A nanobody at the surface of archaeal NusA

The starting design is a 113-residue nanobody that sits with CDR2 and the adjoining framework against a helix and neighbouring strands of its target, the probable transcription termination protein NusA from Archaea. All structures and binding effects described here are computed, not measured.

Target sequence: MPEITLTQNEIGLIARFQSITRATVRDCIIEGDEGVTFVVGSSDVGRAIGKKGANIKQASKVLKKEVHVVAYSEDPVKFIKNVMYPIKPKTINIEGKNSKTIAKVSVEARDRGSAIGSRGKNIHRLRNIVIRHHNIDDVTII

Starting design: QVQLQESGGGLVQAGGSLRLSCAASGNTSGNNLVGWYRQAPGKEREFVAAIQNDGNIWYADSVKGRFTISRDNAKNTVYLQMNSLKPEDTAVYYCASVDQEYWGQGTQVTVSS

Folding the sequences together gives this model.
Amino acid sequence: MPEITLTQNEIGLIARFQSITRATVRDCIIEGDEGVTFVVGSSDVGRAIGKKGANIKQASKVLKKEVHVVAYSEDPVKFIKNVMYPIKPKTINIEGKNSKTIAKVSVEARDRGSAIGSRGKNIHRLRNIVIRHHNIDDVTII
Amino acid sequence: QVQLQESGGGLVQAGGSLRLSCAASGNTSGNNLVGWYRQAPGKEREFVAAIQNDGNIWYADSVKGRFTISRDNAKNTVYLQMNSLKPEDTAVYYCASVDQEYWGQGTQVTVSS
Repeated sequence: MPEITLTQNEIGLIARFQSITRATVRDCIIEGDEGVTFVVGSSDVGRAIGKKGANIKQASKVLKKEVHVVAYSEDPVKFIKNVMYPIKPKTINIEGKNSKTIAKVSVEARDRGSAIGSRGKNIHRLRNIVIRHHNIDDVTII
Repeated sequence: QVQLQESGGGLVQAGGSLRLSCAASGNTSGNNLVGWYRQAPGKEREFVAAIQNDGNIWYADSVKGRFTISRDNAKNTVYLQMNSLKPEDTAVYYCASVDQEYWGQGTQVTVSS
């Protein structure tokens, strides 16, 4: 299992997010200057978002960041789907070769640009989140 | 308010081990995320490790694999087991209630080469 390491900044963000939302956080990933993703248990997603998004909106205001929430799943395929939301992958195949495990993800042609993102931003985010929580060494859009 | 008392600091040779304790008393409700931080002379206070009630443990990259945080809920005590100590680990170590933004008084750890 990968061991997640955090800095003082992420720990502080976790504490503040938990105080605002009452959701228990599993991970915090800072995304450049303006974004943050919190990984929460599936039973905490409702608390993290709040009625009509009230909690996630308040968290975004207080933290001065664009806040994303991802539900954790013990199933790596489901977890990849959760990270990619609202893009729905067509297929996800997890393949092992030469002691490496790679998730190969296909999407509709119209979604490929969004799935990869400007300068690879979204595929980098997907890869980073997934490798922190599952024994997967890489994620590729095929 | 939670009260935090660190103990277990001292002088140790490089490669040695120490176990720090952080005993919590007073208002321990809302003390769900407890962390160890350290501050070396002339440096900013930095995160070392944290443990969450019913949940996750996180480490700074610099101590990963050498330090272990744990909790004894019956004693309201959080521990930091520090193995394979290096001179760079020399610092005052603080226990903190991250939720309440409250810090203990600190305990000195000195690692001689």

Numbering is sequential along each chain, not by an antibody scheme. In CDR2, Trp58 lies against target Ile4, Leu6, Ile11, Ile14 and Arg26, while Tyr59 pairs its backbone with target Leu6. Binder Gln52 and Asn56 hydrogen-bond to the backbone of target Val25, and Gln52 also to target Gln18. Around them, framework Phe47 covers target Leu6, Thr7, Gln8 and Ile11, Leu33 of CDR1 meets target Ala15, and Val98 of CDR3 meets target Ile11. Each round modifies the best design so far, called the reference.

Round 1 changes leucine 33 to valine, tryptophan 58 to glutamate and tyrosine 59 to isoleucine. The variant is predicted to bind far less avidly than the reference. No reliable pose emerges. Placing a charge on the hydrophobic patch that Trp58 covered is a plausible cause, though the three effects cannot be separated.

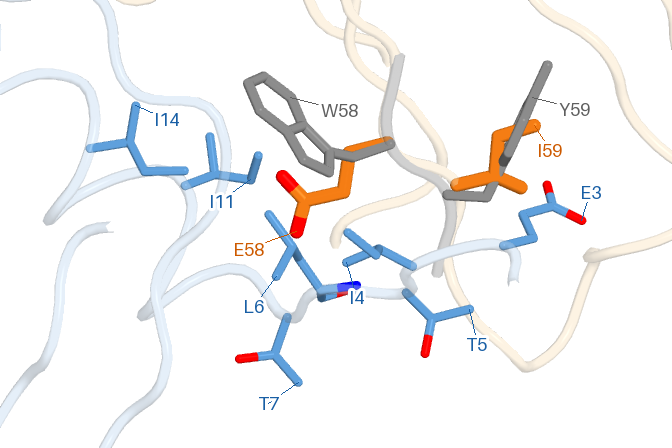
Tryptophan 58 to glutamate and tyrosine 59 to isoleucine, overlaid on the earlier pose near target Leu6 and Ile11, with old side chains gray, new ones orange and target residues blue. In every panel, a dashed line is a polar contact in that particular model; only those that persist from model to model count as bonds in the text.

Round 2 changes isoleucine 57 to threonine in CDR2. Taken alone, this variant is expected to bind about as tightly as the reference. Neither side chain holds a steady contact with the target, which may explain the tolerance, although binder Asn56 loses its hydrogen bond to target Val25. The reference stands.

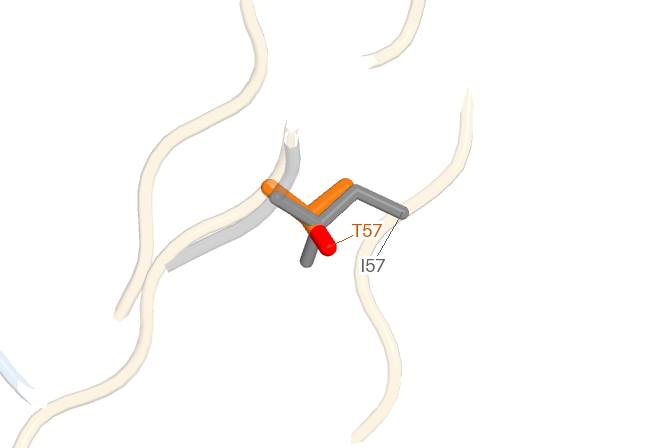
Isoleucine 57 to threonine, with no target residue near enough to draw.

In round 3, with glutamine 52 changed to serine and tryptophan 58 to aspartate, the predicted complex is weaker. Ser52 keeps neither of the glutamine's hydrogen bonds. The nanobody adopts a different pose, in which Asp58 forms a salt bridge with target Arg119, suggesting that the original site no longer holds it.

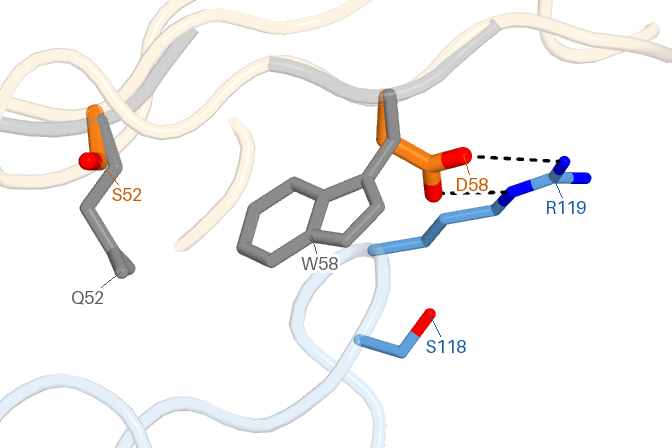
Tryptophan 58 to aspartate and glutamine 52 to serine, with the old binder overlaid on the new pose near target Ser118 and Arg119.

The substitution in round 4, tyrosine 59 to arginine, is expected to improve binding. The backbone bond to target Leu6 survives, and the long, positive side chain adds a salt bridge to target Glu3, a likely source of the gain. Binder Val98 also reaches target Ala15. This variant becomes the reference.

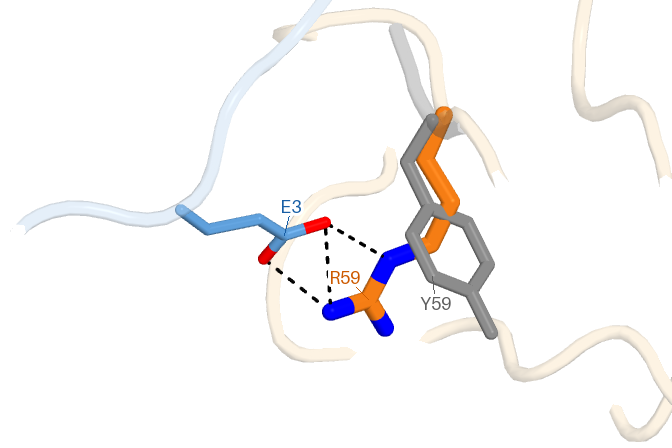
Tyrosine 59 to arginine, beside target Glu3.

Round 5 changes asparagine 56 to isoleucine, tryptophan 58 to tyrosine and arginine 59 back to tyrosine. Following these substitutions, the modelled complex is about equally stable. Ile56 rests against target Arg26, which the asparagine only grazed, and Tyr58 covers the hydrophobic patch while hydrogen-bonding to the target backbone at Val25 and Arg26. Tyr59 adds backbone pairing with target Ile4 but gives up the salt bridge, and binder Leu33 and Phe47 lose contacts. Gains and losses appear to cancel, and the reference is retained.

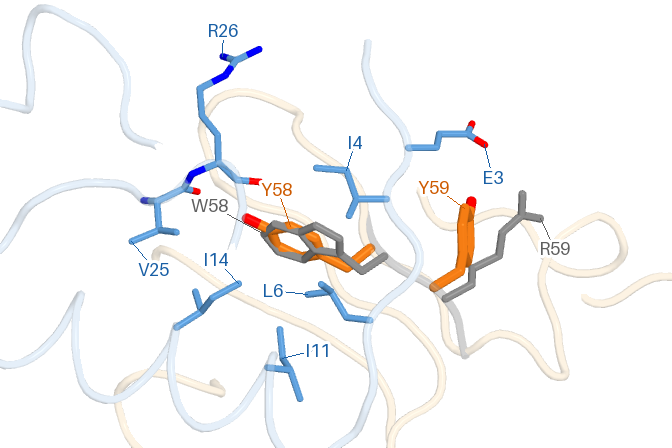
Tryptophan 58 to tyrosine and arginine 59 to tyrosine, with target Glu3, Ile4, Val25 and Arg26.

Round 6 changes aspartate 99 to tyrosine in CDR3. The variant is predicted to bind less avidly than the reference. The aspartate had no lasting contact, whereas the ring meets target Ser19; elsewhere, binder Asp54 parts from target Thr24. These contacts do not clearly explain the decline.

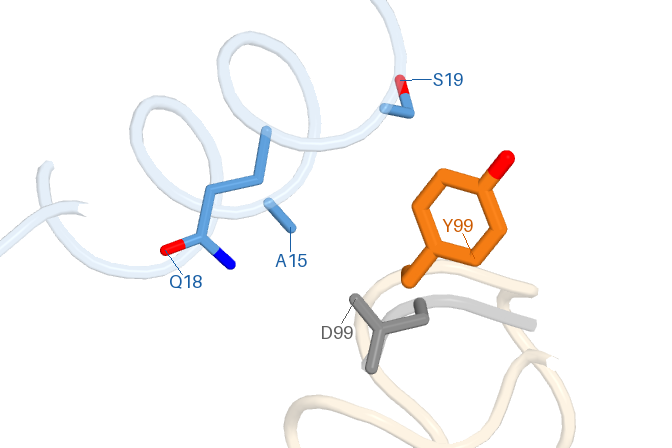
Aspartate 99 to tyrosine, near target Ala15, Gln18 and Ser19.

Round 7 changes both glutamine 52 and tryptophan 58 to methionine. This variant is computed to bind far less tightly than the reference. It cannot be placed on the target with confidence. Methionine offers neither the amide's hydrogen bonding nor the broad face of a ring, and either loss could matter.

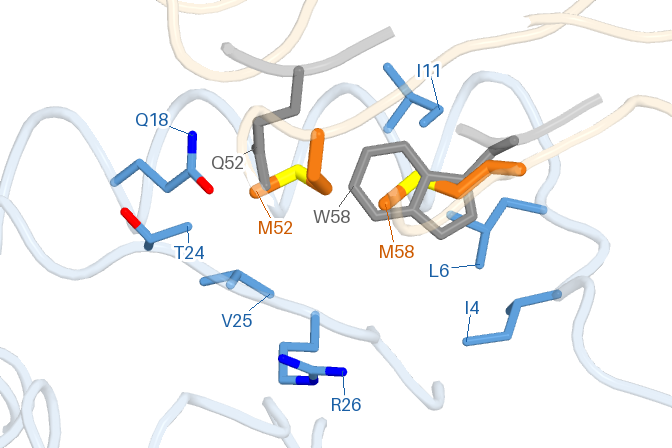
Tryptophan 58 and glutamine 52 to methionine, with target Leu6, Ile11, Gln18 and Val25.

When round 8 changes tryptophan 58 to aspartate, arginine 59 to tyrosine and aspartate 99 to leucine, the predicted complex is much weaker. Without a dependable pose, the new contacts are unknown. The likeliest liabilities are an acid facing the hydrophobic patch and removal of the salt bridge to target Glu3.

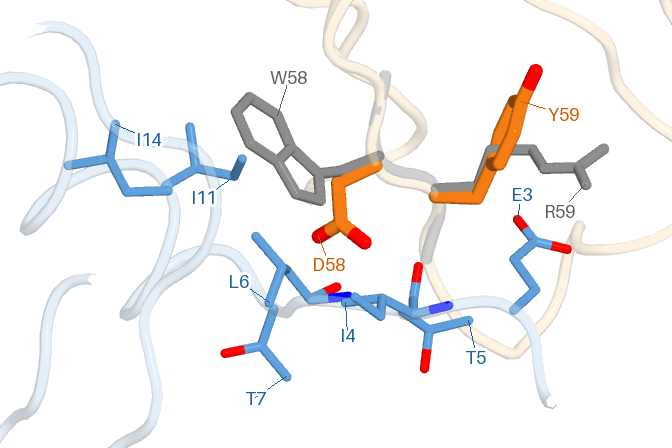
Tryptophan 58 to aspartate and arginine 59 to tyrosine, overlaid on the earlier pose near target Glu3, Leu6 and Ile11.

Round 9 changes asparagine 56 to isoleucine, isoleucine 57 to threonine and tryptophan 58 to tyrosine. Together these are expected to improve binding, and all are carried forward. Ile56 again lies against target Arg26, and Thr57 brushes target Ile4. Tyr58 keeps the tryptophan's packing partners, adds target Ile4 and hydrogen-bonds to the backbone of target Val25. Binder Arg59 now pairs its backbone with target Ile4 as well as Leu6. This variant differs from that of round 5 only in having Thr57 and Arg59; the earlier single substitutions point to arginine as the more useful of the two.

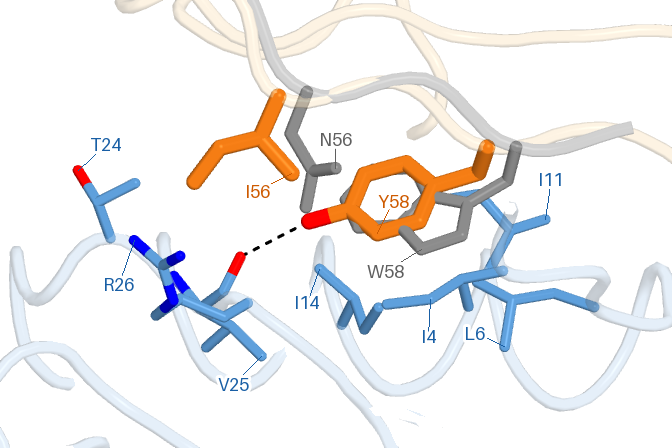
Tryptophan 58 to tyrosine and asparagine 56 to isoleucine, with target Ile4, Ile14, Val25 and Arg26.

After round 10 changes tyrosine 58 to methionine and valine 98 to tryptophan, the modelled complex is far less stable. Of the tyrosine's target partners, Met58 retains only Leu6. Trp98 trades the valine's contacts with target Ile11 and Ala15 for Ile14 and a hydrogen bond to Gln18. The pose shifts, and binder Gln52 loses its own bond to that glutamine. A new ring in CDR3 apparently cannot make up for the one removed from CDR2.

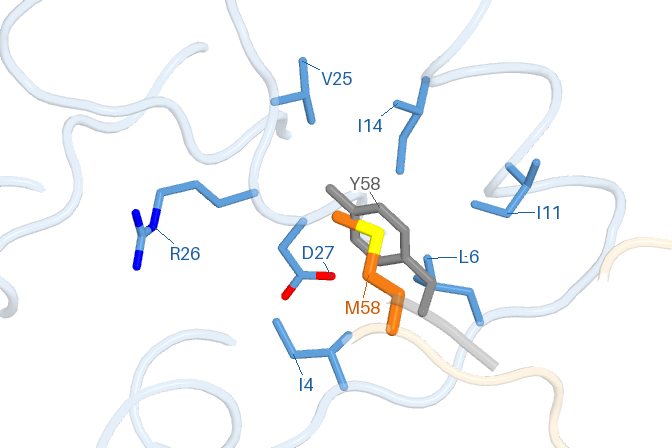
Tyrosine 58 to methionine, with target Leu6, Ile11, Ile14 and Arg26.

Round 11 changes leucine 33 to isoleucine, glutamine 52 to glutamate and aspartate 54 to serine. The variant is predicted to bind much less avidly than the reference. Ile33 only skims target Ala15, and Glu52 loses the hydrogen bonds to target Gln18 and Val25, perhaps because a carboxylate cannot donate them as an amide can. Position 54, in CDR2, stays in marginal contact with target Thr24, so suspicion falls on the other two.

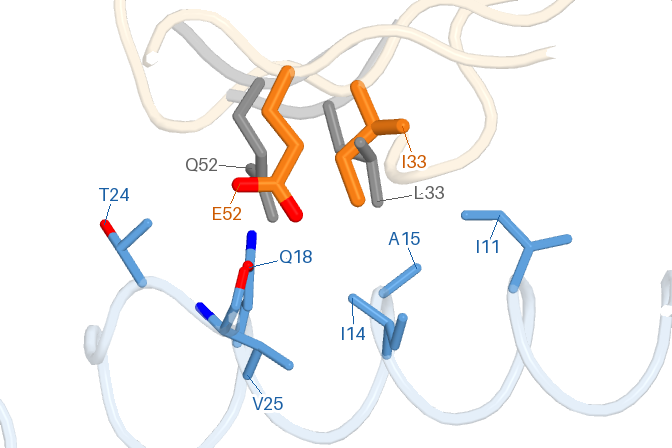
Glutamine 52 to glutamate and leucine 33 to isoleucine, with target Ala15, Gln18 and Val25.

Round 12 changes leucine 33 to valine, aspartate 54 to threonine and tyrosine 58 to phenylalanine. The variant is expected to bind about as tightly as the reference, which is kept. Val33 still meets target Ala15, and Thr54 settles against target Thr24. Phe58 preserves the tyrosine's packing without its hydrogen bond, suggesting that the ring matters more than the hydroxyl, although the accompanying substitutions could mask a cost.

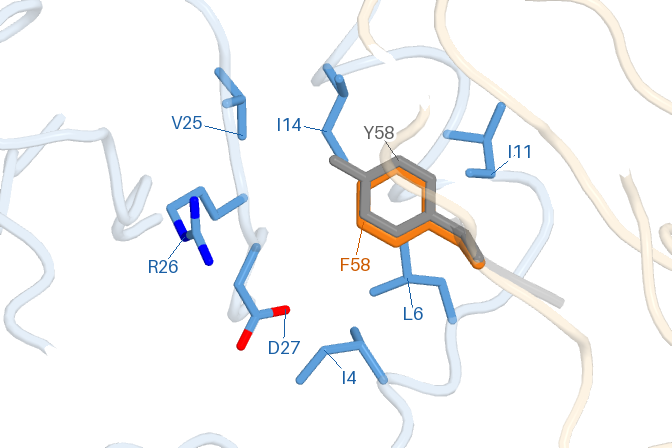
Tyrosine 58 to phenylalanine, with target Leu6, Ile11, Ile14 and Val25.

In round 13, with tyrosine 58 changed to asparagine and arginine 59 to tyrosine, the predicted complex is far weaker. No convincing pose is found. Since earlier designs dock with Tyr59, the more probable cause is the small, polar Asn58, which is ill suited to covering the target's hydrophobic patch.

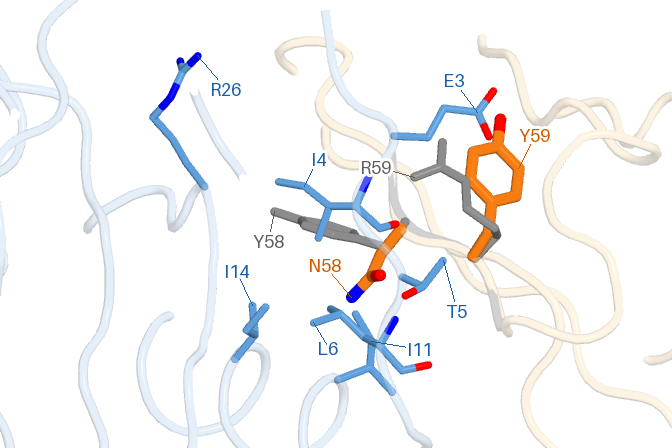
Tyrosine 58 to asparagine and arginine 59 to tyrosine, overlaid on the earlier pose near target Glu3, Leu6 and Ile14.

The substitutions of round 14, glutamine 52 to serine and arginine 59 to valine, are expected to weaken binding greatly. Ser52 loses hold of target Gln18, Thr24 and Val25, presumably being too short. Val59 keeps the backbone pairing with target Ile4 and Leu6, but the pose shifts and binder Tyr58 leaves target Ile11 and Ile14. Strand pairing alone seems insufficient to seat the nanobody against the helix.

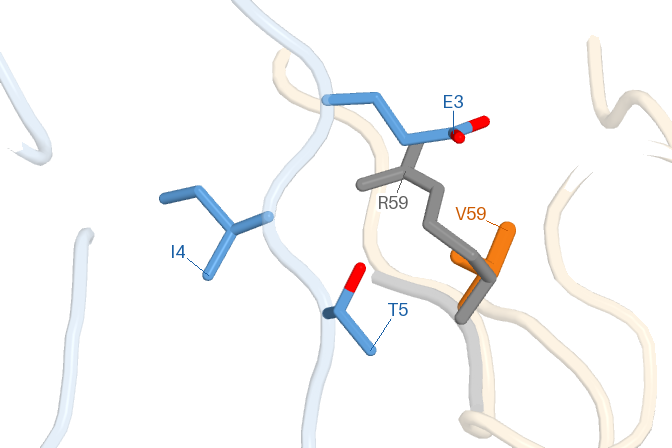
Arginine 59 to valine, beside target Glu3, Ile4 and Thr5.

Following the change of asparagine 31 to leucine in round 15, the modelled complex is about as stable as before. This CDR1 position makes no persistent target contact with either side chain, and the substitution is not retained.

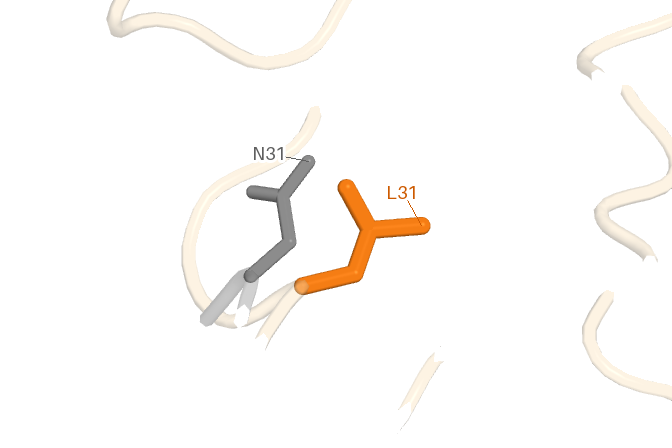
Asparagine 31 to leucine, with no target residue close enough to show.

Round 16 changes leucine 33 to threonine. The variant is predicted to bind far less avidly than the reference. Thr33 exchanges nonpolar contact with target Ala15 for a hydrogen bond to target Gln18, and binder Arg59 loosens its grip on target Ile4 and Thr5. This isolated substitution suggests that a polar bond, formed in competition with water, poorly replaces hydrophobic contact here.

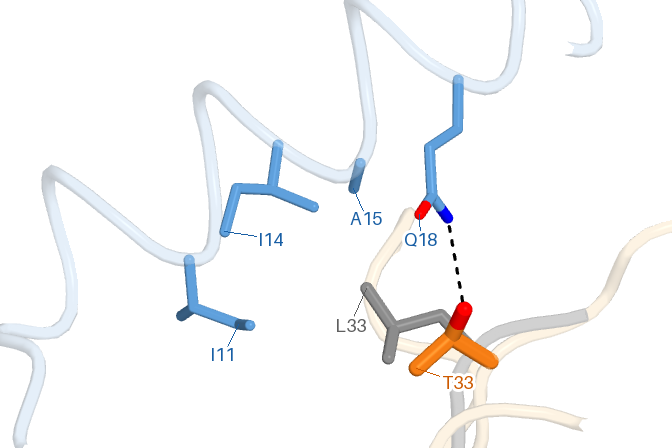
Leucine 33 to threonine, facing target Ala15 and Gln18.

Round 17 changes valine 34 to methionine and aspartate 99 to leucine. The variant is expected to bind more tightly than the reference, and it takes that role. Where the aspartate only grazed target Ala15, Leu99 lies against both Ala15 and Gln18, and binder Phe47 regains target Leu6. Better nonpolar coverage of the helix is the simplest explanation. Met34, in CDR1, has no steady target contact, like the valine before it, but could contribute indirectly.

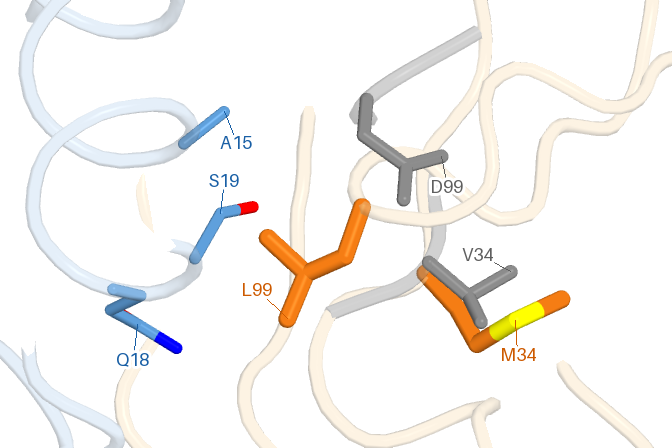
Aspartate 99 to leucine and valine 34 to methionine, with the old binder overlaid on the new pose near target Ala15, Gln18 and Ser19.

When round 18 changes both glutamine 52 and tyrosine 58 to valine, the predicted complex is much weaker. Its pose is uncertain. Valine can neither reproduce the amide's hydrogen bonds nor span the surface under the ring, so hydrophobicity alone seems inadequate for this pair of positions.

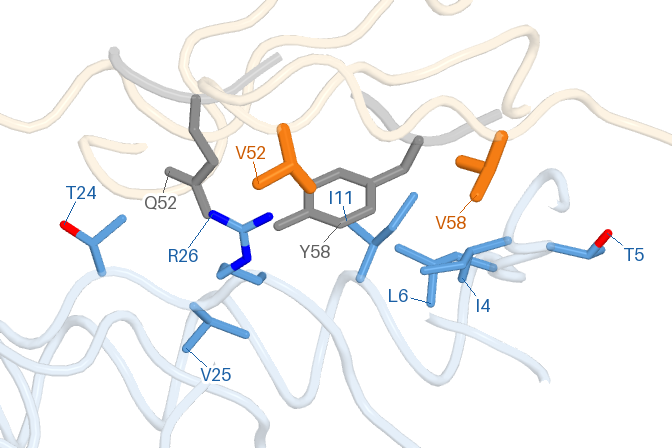
Tyrosine 58 and glutamine 52 to valine, with target Leu6, Ile11, Thr24 and Val25.

The best design overall is that of round 17, predicted to bind far better than the start through a confidently modelled interface. It carries Met34, Ile56, Thr57, Tyr58, Arg59 and Leu99.

Final design: QVQLQESGGGLVQAGGSLRLSCAASGNTSGNNLMGWYRQAPGKEREFVAAIQNDGITYRADSVKGRFTISRDNAKNTVYLQMNSLKPEDTAVYYCASVLQEYWGQGTQVTVSS

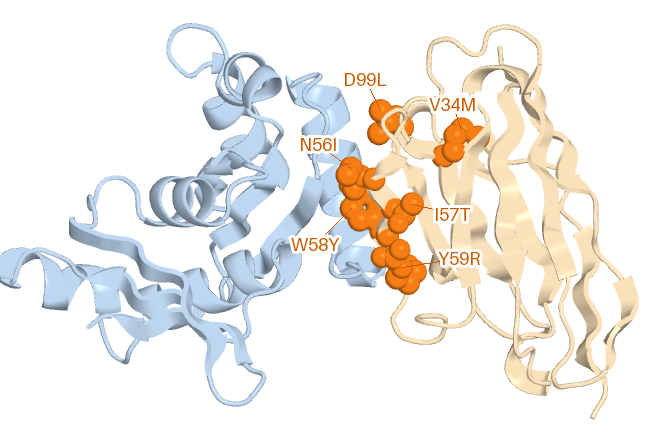
The final complex, with the target pale blue, the binder pale orange and side chains that differ from the start as orange spheres.

The predictions favor an interface built on CDR2. Binder position 58 calls for an aromatic ring over target Ile4, Leu6, Ile11 and Ile14, with tyrosine also reaching the backbone of target Val25. Position 52 favors glutamine, whose amide links target Gln18 and Val25. Every variant lacking the ring or this glutamine fares worse, although each carries other substitutions too. Position 59 pairs with the target strand through its backbone and does better with arginine than tyrosine beside target Glu3.

Around this core, the predictions favor nonpolar side chains: Phe47 over target Leu6 and Ile11, Ile56 against target Arg26, and leucines at 33 and 99 against the helix at target Ala15. They argue against acidic or other nonaromatic residues at binder position 58, loss of the amide at 52, threonine at 33 and tyrosine at 99.